Engineer: Our target is a DUF3297 family protein from Limnohabitans, perhaps only one domain of it: MTDTTRPELPDHLSIDPRSPHFVAAIFEHDIGIRFNGKERADVEEYCISEGWIKVPAGKTVDRKGNPLMLKLKGKVEAFYK
The binder is a nanobody, and its starting sequence is: QVQLVESGGGLVQPGGSLRLSCAASGFALRYHRNYWVRQAPGKGPEWLSHMSPNGKDIKYTDSVKGRFTISRDNAKNTLYLQMNSLKPDDTAVYYCVAQKPMRSDYLYWGQGTQVTVSS

The predicted pose of the binder on its target:
Amino acid sequence: MTDTTRPELPDHLSIDPRSPHFVAAIFEHDIGIRFNGKERADVEEYCISEGWIKVPAGKTVDRKGNPLMLKLKGKVEAFYK
Amino acid sequence: QVQLVESGGGLVQPGGSLRLSCAASGFALRYHRNYWVRQAPGKGPEWLSHMSPNGKDIKYTDSVKGRFTISRDNAKNTLYLQMNSLKPDDTAVYYCVAQKPMRSDYLYWGQGTQVTVSS
Repeated sequence: MTDTTRPELPDHLSIDPRSPHFVAAIFEHDIGIRFNGKERADVEEYCISEGWIKVPAGKTVDRKGNPLMLKLKGKVEAFYK
Repeated sequence: QVQLVESGGGLVQPGGSLRLSCAASGFALRYHRNYWVRQAPGKGPEWLSHMSPNGKDIKYTDSVKGRFTISRDNAKNTLYLQMNSLKPDDTAVYYCVAQKPMRSDYLYWGQGTQVTVSS
């Protein structure tokens, strides 16, 4: 197989496999996210066109044990590492 | 529940071989960067090897390069470390680690498996 082309990074991406924004082919590669010019290590979902990321609110969890998420508005860039 | 469980450790003579296994449940290893890390008594953790999610980018630290081989079976959701030409200095607890995609700050750790290299 000579096809090593990585898919174009989508406008909207989530790491949650149940999300309609989960794209398995993207997660076969290392992904980085930059927010307002700074690389973030805690992004679970982003949307470039709407300008937000979703990140956990520290160690706080909901009743099902899932992390509480914060939606932060700003400039989003996604890149392959 | 998300879990990594290492196995295959034990006592082996210098020059011997062991194969460590790390079975993952609750998530798919092929969407994570995978690592093997060891910690000897009184020392800090040493990050031995890693594999990219697609398995195509593999790195080793100099102390194990040429002797240890990381591999993964996606169908069994299991990571392996083949350890050859073992030395007493390889004595440590060995951990399997998976890094969540986009969450480079979030690491799943196994419980560890003891490897002892002694005559």
Which part of the target is in play?

Analyst: A patch where strands carrying Ile31, Ile33, Glu44 and Tyr46 meet a helix carrying Ala24, Phe27 and Glu28. Loops add Ile15, Asp30, Glu39, Ala41, Asp42 and Lys81, so greasy surface lies beside charge, much of it negative. Binder residues are numbered straight along the chain. Both the structures and the effects on binding are computed estimates, and no experiment has tested them.

Engineer: The first candidate puts tyrosine in place of Ser104, in the binder's CDR3 loop. What does the serine touch, and what is the expected affinity change?

Analyst: The starting design has no reliably modelled pose, so the serine's contacts are unknown. The expected change is an increase, and this candidate becomes the working design. Tyr104 hydrogen-bonds to the backbone of target Ile31, lies against Ile31 and Ala41, and pairs backbone to backbone with Ala41. A likely reason is that tyrosine offers an aromatic surface that serine lacks.

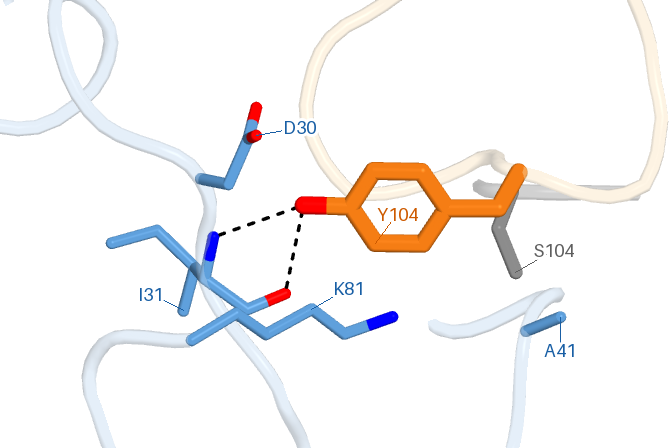
Tyrosine in place of Ser104, with the old side chain gray, the new one orange, and target residues Asp30, Ile31, Ala41 and Lys81 blue. Only one of the repeated predictions is pictured each time, with dashes for its possible hydrogen bonds; the discussion ignores those that don't recur across predictions.

Engineer: Next door, asparagine replaces Asp105. The aspartate pairs with target Ala41 through the backbone and touches Ala41 and Asp42, although its negative charge sits close to that of Asp42. How does the mutation alter the interaction?

Analyst: The interaction is predicted to be diminished, so the working design stays as it is. Asn105 keeps only a slight contact with Ala41. Removing the charge clash might have been expected to help; the lost contacts agree with the result but don't show why they are lost.

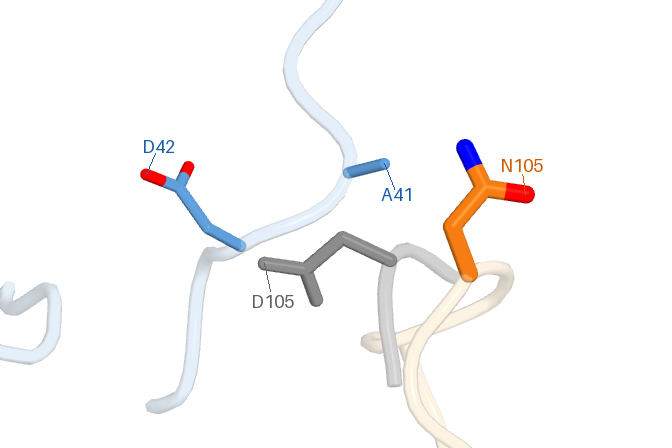
Asparagine in place of Asp105, with target residues Ala41 and Asp42.

Engineer: Back at 104, histidine replaces the new tyrosine, which uses Ile31 and Ala41 as you describe. Does that strengthen or weaken the complex?

Analyst: Neither, by prediction, and the mutation isn't adopted. His104 keeps both hydrogen bonds, to the Ile31 backbone and with Ala41, but now lies against target Lys81. Elsewhere, binder Tyr31 moves from target Pro17 to Ala24 and Phe27. Histidine is also an aromatic ring, which may be why little changes.

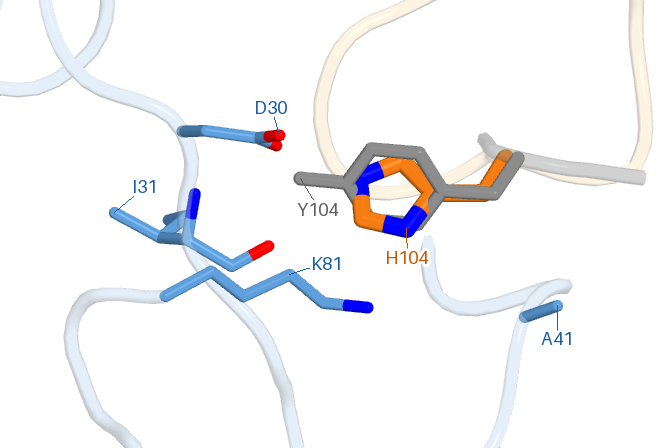
Histidine in place of Tyr104, with target residues Asp30, Ile31, Ala41 and Lys81.

Engineer: Now tyrosine in place of Lys100, also in CDR3. The lysine rests on target Ile15 and forms a salt bridge with Glu44. Enhancing, neutral or detrimental?

Analyst: Neutral, on the computed ranking, so the working design keeps its lysine. Tyr100 still covers Ile15 but gives up the salt bridge. Binder Tyr104 also exchanges its bond to the Ile31 backbone for one to target Glu39. Perhaps aromatic surface makes up for the lost charge pair.

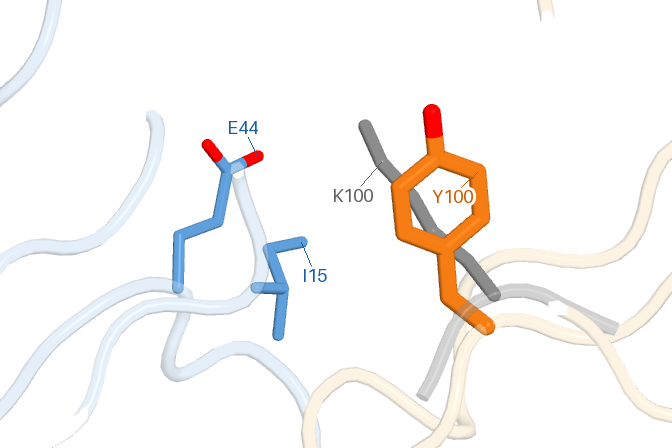
Tyrosine in place of Lys100, with target residues Ile15 and Glu44.

Engineer: Then tyrosine in place of Arg103. This CDR3 arginine touches target Asp42, Glu44 and Pro56, and has a salt bridge with Glu44. What affinity change is expected?

Analyst: A large decrease, and the arginine stays. The model no longer gives a dependable pose, so there are no new contacts to compare. Tyrosine has no positive charge to offer two acidic residues, which is a plausible cause.

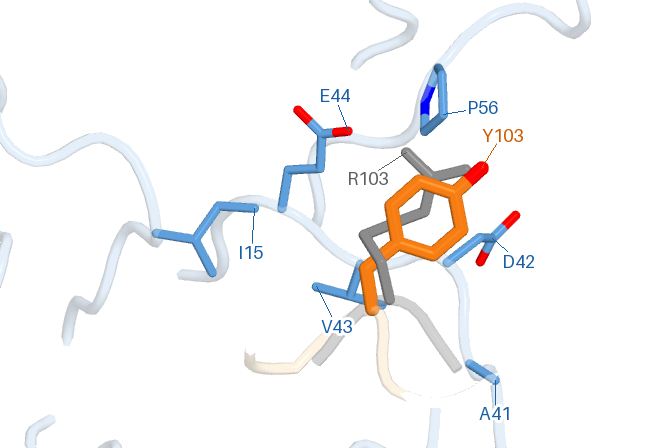
Tyrosine in place of Arg103, with target residues Ile15, Ala41, Asp42, Val43, Glu44 and Pro56.

Engineer: At 104 again, asparagine replaces the tyrosine that bonds to the Ile31 backbone and covers Ile31 and Ala41. What happens to the interaction?

Analyst: It is predicted to be diminished, so Tyr104 remains. Asn104 keeps the backbone pairing and contact with target Ala41 and gains a hydrogen bond to Lys81, but loses Ile31 altogether. Asparagine is smaller and has no ring, which probably matters more than the added polar bond.

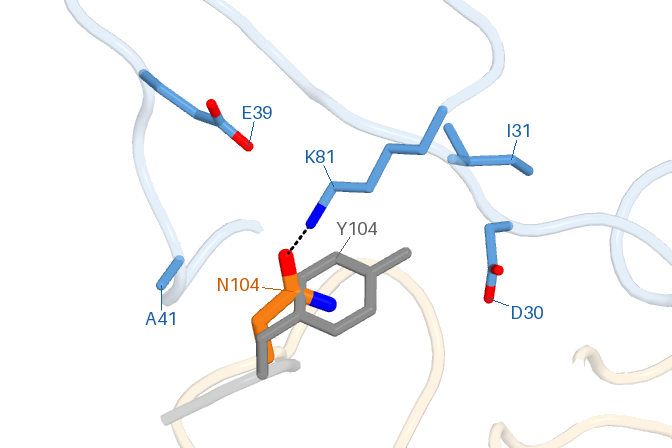
Asparagine in place of Tyr104, with target residues Asp30, Ile31, Glu39, Ala41 and Lys81.

Engineer: Histidine in place of Lys100, then, where the lysine has Ile15 and the Glu44 salt bridge. Stronger or weaker?

Analyst: Stronger, by prediction, and this candidate is the new working design. His100 loses the salt bridge but lies against both Ile15 and Phe27 of the target. Nearby, binder Pro101 gains a backbone pairing with Ile31, while Tyr104 now bonds to Glu39 and Lys81 instead of the Ile31 backbone. The ring's added contact with Phe27, which Tyr100 lacks, may be part of the reason.

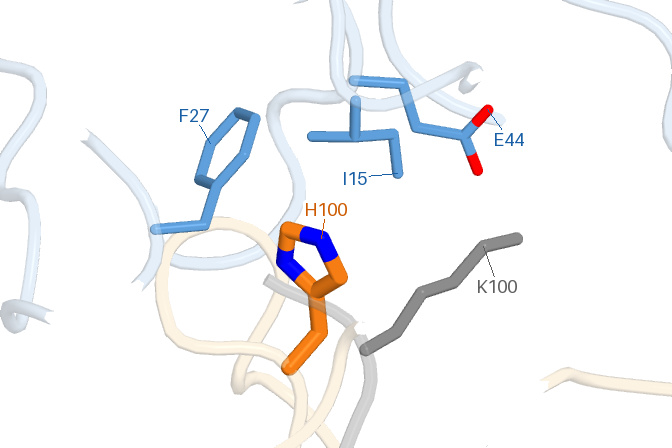
Histidine in place of Lys100, with target residues Ile15, Phe27 and Glu44.

Engineer: Valine in place of Met102 is next. That CDR3 methionine reaches target Ile15, Phe27, Ile31, Ile33, Val43, Glu44 and Tyr46. How would you classify the mutation?

Analyst: As detrimental to predicted affinity, so the methionine stays. Val102 touches only Ile15, Phe27 and Ile31. It is still greasy, but shorter, and probably can't fill the same space.

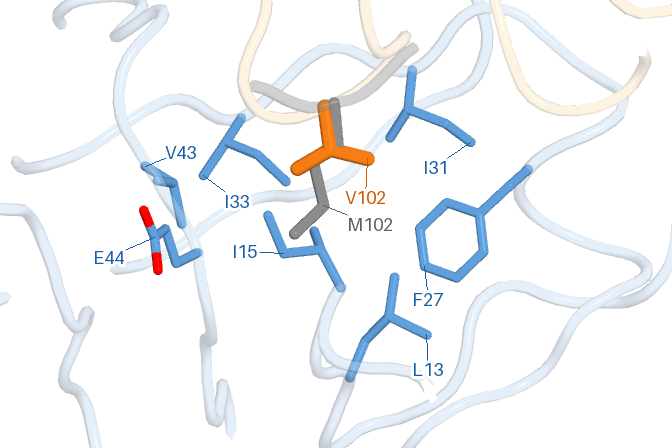
Valine in place of Met102, with target residues Leu13, Ile15, Phe27, Ile31, Ile33, Val43 and Glu44.

Engineer: Lysine in place of Arg103? In the current working design the arginine touches Ile15, Asp42, Glu44 and Pro56, and keeps its salt bridge with Glu44.

Analyst: No affinity change to speak of is expected, and arginine is retained. Lys103 touches the same four target residues, though the modelled salt bridge is gone. Keeping a long, positively charged side chain near Asp42 and Glu44 may be enough.

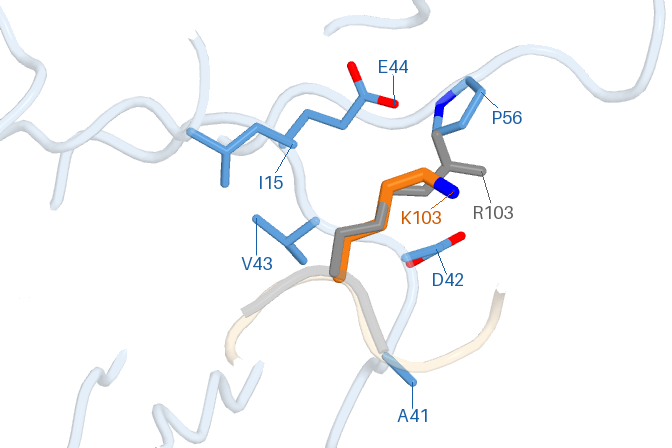
Lysine in place of Arg103, with target residues Ile15, Ala41, Asp42, Val43, Glu44 and Pro56.

Engineer: What does tryptophan do in place of Tyr104, which now bonds to target Glu39 and Lys81 and sits on Ala41?

Analyst: It leaves the predicted interaction unaltered, so tyrosine stays. Trp104 gives up the bonds to Glu39 and Lys81, but lies against Asp30, Ala41 and Lys81, bonds to the Ile31 backbone, and keeps the Ala41 pairing. One large aromatic ring seems able to stand in for another.

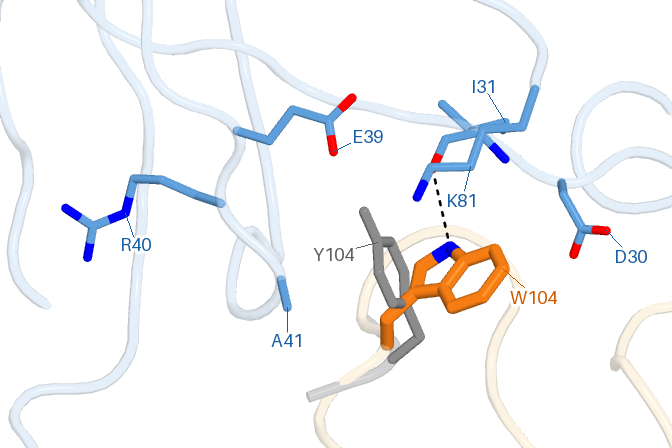
Tryptophan in place of Tyr104, with target residues Asp30, Ile31, Glu39, Arg40, Ala41 and Lys81.

Engineer: Asparagine in place of Arg103, with its four contacts and salt bridge: does it strengthen or weaken the complex?

Analyst: It is predicted to weaken it, and it goes no further. Asn103 hydrogen-bonds to Glu44 and to the backbone of Asp42, but no longer reaches Ile15 or Pro56. Binder Asp105 also loses its contacts with Ala41. Asparagine is short and uncharged, a poor substitute beside two acids.

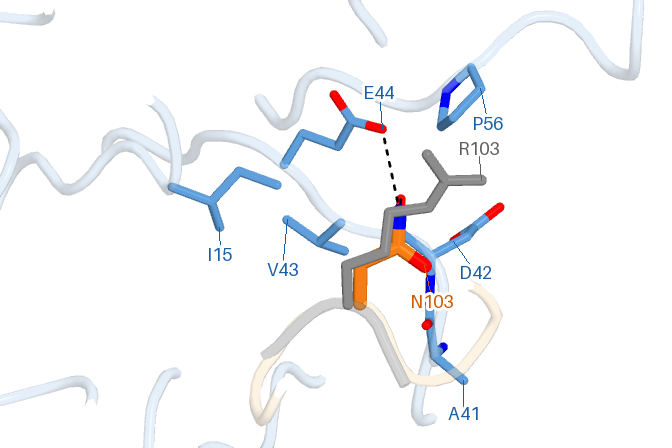
Asparagine in place of Arg103, with target residues Ile15, Ala41, Asp42, Val43, Glu44 and Pro56.

Engineer: Moving to CDR1, tyrosine replaces Arg33, which forms a salt bridge with target Asp30. Which class?

Analyst: Neutral, as modelled, so Arg33 stays. Tyr33 rests on Asp30 and hydrogen-bonds to the backbone of Glu28. Those contacts may offset the lost charge pair.

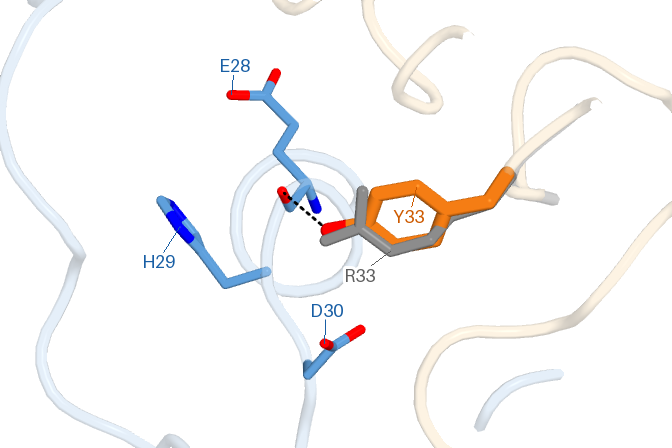
Tyrosine in place of Arg33, with target residues Glu28, His29 and Asp30.

Engineer: In CDR3, tyrosine in place of Pro101. The proline touches target Phe27 and pairs through its backbone with Ile31. What change is expected?

Analyst: A large decrease in affinity, so the proline is kept. No trustworthy pose comes out of the model. Tyrosine is much bulkier, and there may be no room for it here.

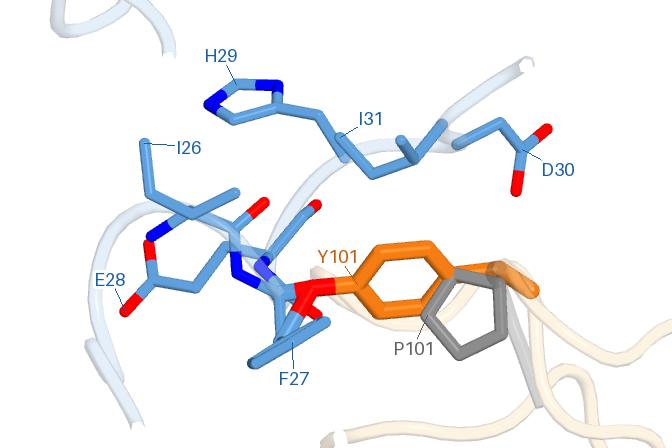
Tyrosine in place of Pro101, with target residues Ile26, Phe27, Glu28, His29, Asp30 and Ile31.

Engineer: Glutamine in place of Arg103, the residue that holds the Glu44 salt bridge?

Analyst: The interaction is diminished, according to the predictions, and arginine remains. Gln103 still touches Ile15, Asp42 and Glu44, and hydrogen-bonds to Glu44 and the Asp42 backbone, but loses Pro56. It is longer than asparagine yet equally uncharged, which suggests that charge counts here.

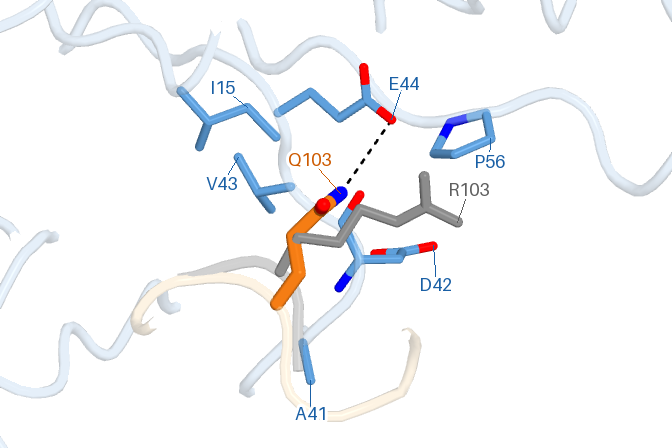
Glutamine in place of Arg103, with target residues Ile15, Ala41, Asp42, Val43, Glu44 and Pro56.

Engineer: And tyrosine in place of Met102, with its seven target neighbors from Ile15 to Tyr46? Stronger or weaker?

Analyst: Much weaker, by prediction, so Met102 stays. The pose can't be modelled with confidence. A rigid ring probably fits poorly where the flexible methionine sits.

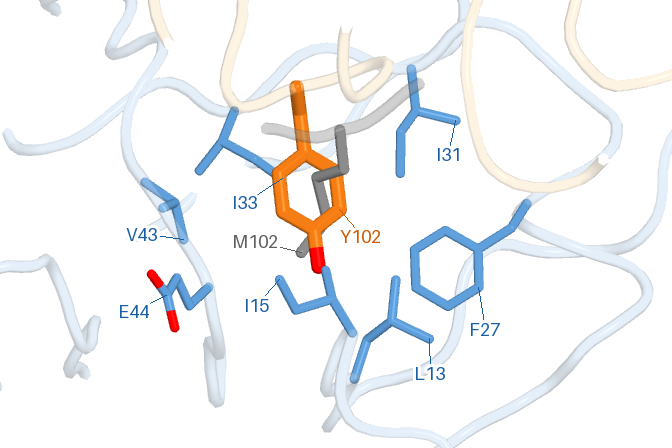
Tyrosine in place of Met102, with target residues Leu13, Ile15, Phe27, Ile31, Ile33, Val43 and Glu44.

Engineer: Serine in place of Pro101, which has Phe27 and the Ile31 backbone pairing. Enhancing, neutral or detrimental?

Analyst: Enhancing, on predicted affinity, and it enters the working design. Ser101 keeps both proline contacts and adds hydrogen bonds to the backbones of target Phe27 and His29. Binder Tyr31 also gains Phe27 and Glu28. Serine is small and polar, so it can plausibly add bonds without crowding.

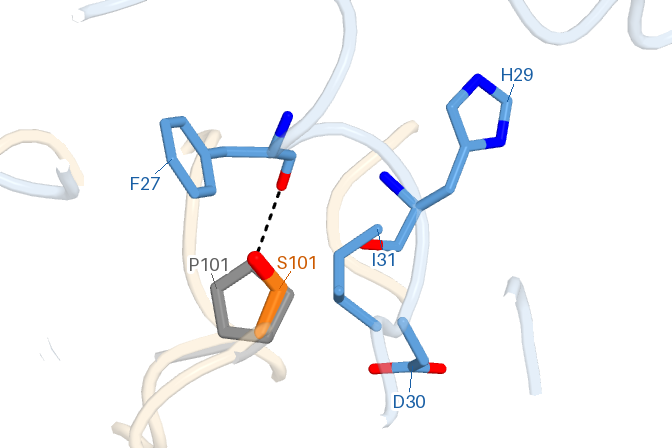
Serine in place of Pro101, with target residues Phe27, His29, Asp30 and Ile31.

Engineer: Leucine in place of Asp105, which pairs with Ala41 and sits near like-charged Asp42. What is the expected affinity change?

Analyst: A large decrease, so the aspartate stays. Leu105 keeps the Ala41 pairing and its contact with Ala41 and Asp42; the one loss elsewhere is binder Arg103's touch on Pro56. These contacts don't explain so large a drop.

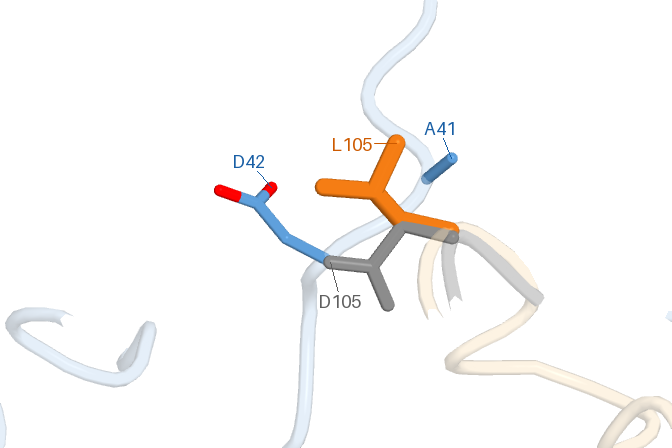
Leucine in place of Asp105, with target residues Ala41 and Asp42.

Engineer: Isoleucine in place of Met102, with the same seven neighbors at stake. How is the interaction altered?

Analyst: It is strongly diminished in the predictions, and methionine is kept. Ile102 touches only Phe27 and Ile31. Its branched, stiffer side chain probably can't spread across the patch as methionine does.

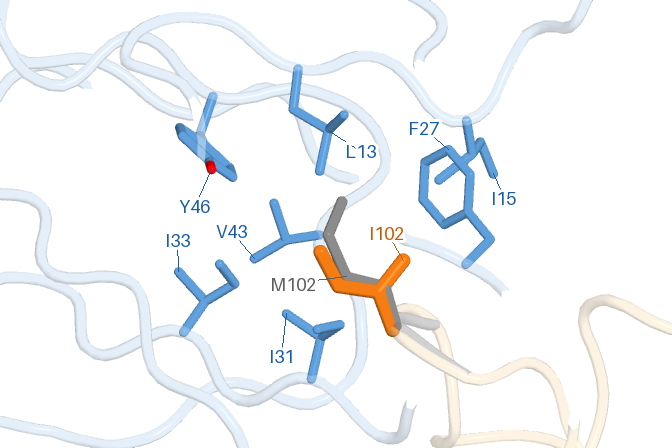
Isoleucine in place of Met102, with target residues Leu13, Ile15, Phe27, Ile31, Ile33, Val43 and Tyr46.

Engineer: Which design is best overall?

Analyst: The one carrying Tyr104, His100 and Ser101. It is predicted to be far better than the start, with moderate confidence in its interface. Its sequence is: QVQLVESGGGLVQPGGSLRLSCAASGFALRYHRNYWVRQAPGKGPEWLSHMSPNGKDIKYTDSVKGRFTISRDNAKNTLYLQMNSLKPDDTAVYYCVAQHSMRYDYLYWGQGTQVTVSS

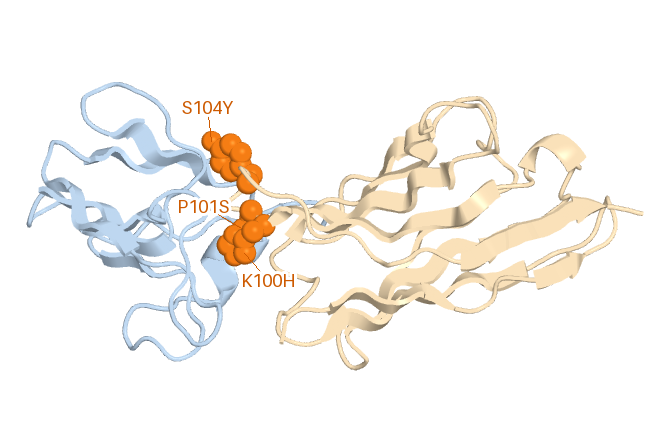
The whole final complex, target pale blue and binder pale orange, with the side chains that differ from the start as orange spheres.

Engineer: So what does this target want from a binder?

Analyst: The predictions favor a CDR3 that carries most of the interface. Position 102 needs a long, flexible, greasy side chain over Ile15, Phe27, Ile31 and Ile33; valine, isoleucine and tyrosine all do worse. Position 103 needs positive charge facing Asp42 and Glu44: arginine and lysine rank alike, while asparagine, glutamine and tyrosine fall behind. Position 104 favors an aromatic ring near Ala41, whether tyrosine, histidine or tryptophan, over asparagine.

Position 101 should stay small, with serine ahead of proline and tyrosine to be avoided. At 100, histidine leads, while lysine and tyrosine rank about level. Aspartate is best kept at 105, though the contacts don't fully say why. In CDR1, position 33 tolerates arginine or tyrosine near Asp30. Binder Tyr31, Pro53 and Asn54 also touch the helix side, but no mutation tests them, so their worth remains open.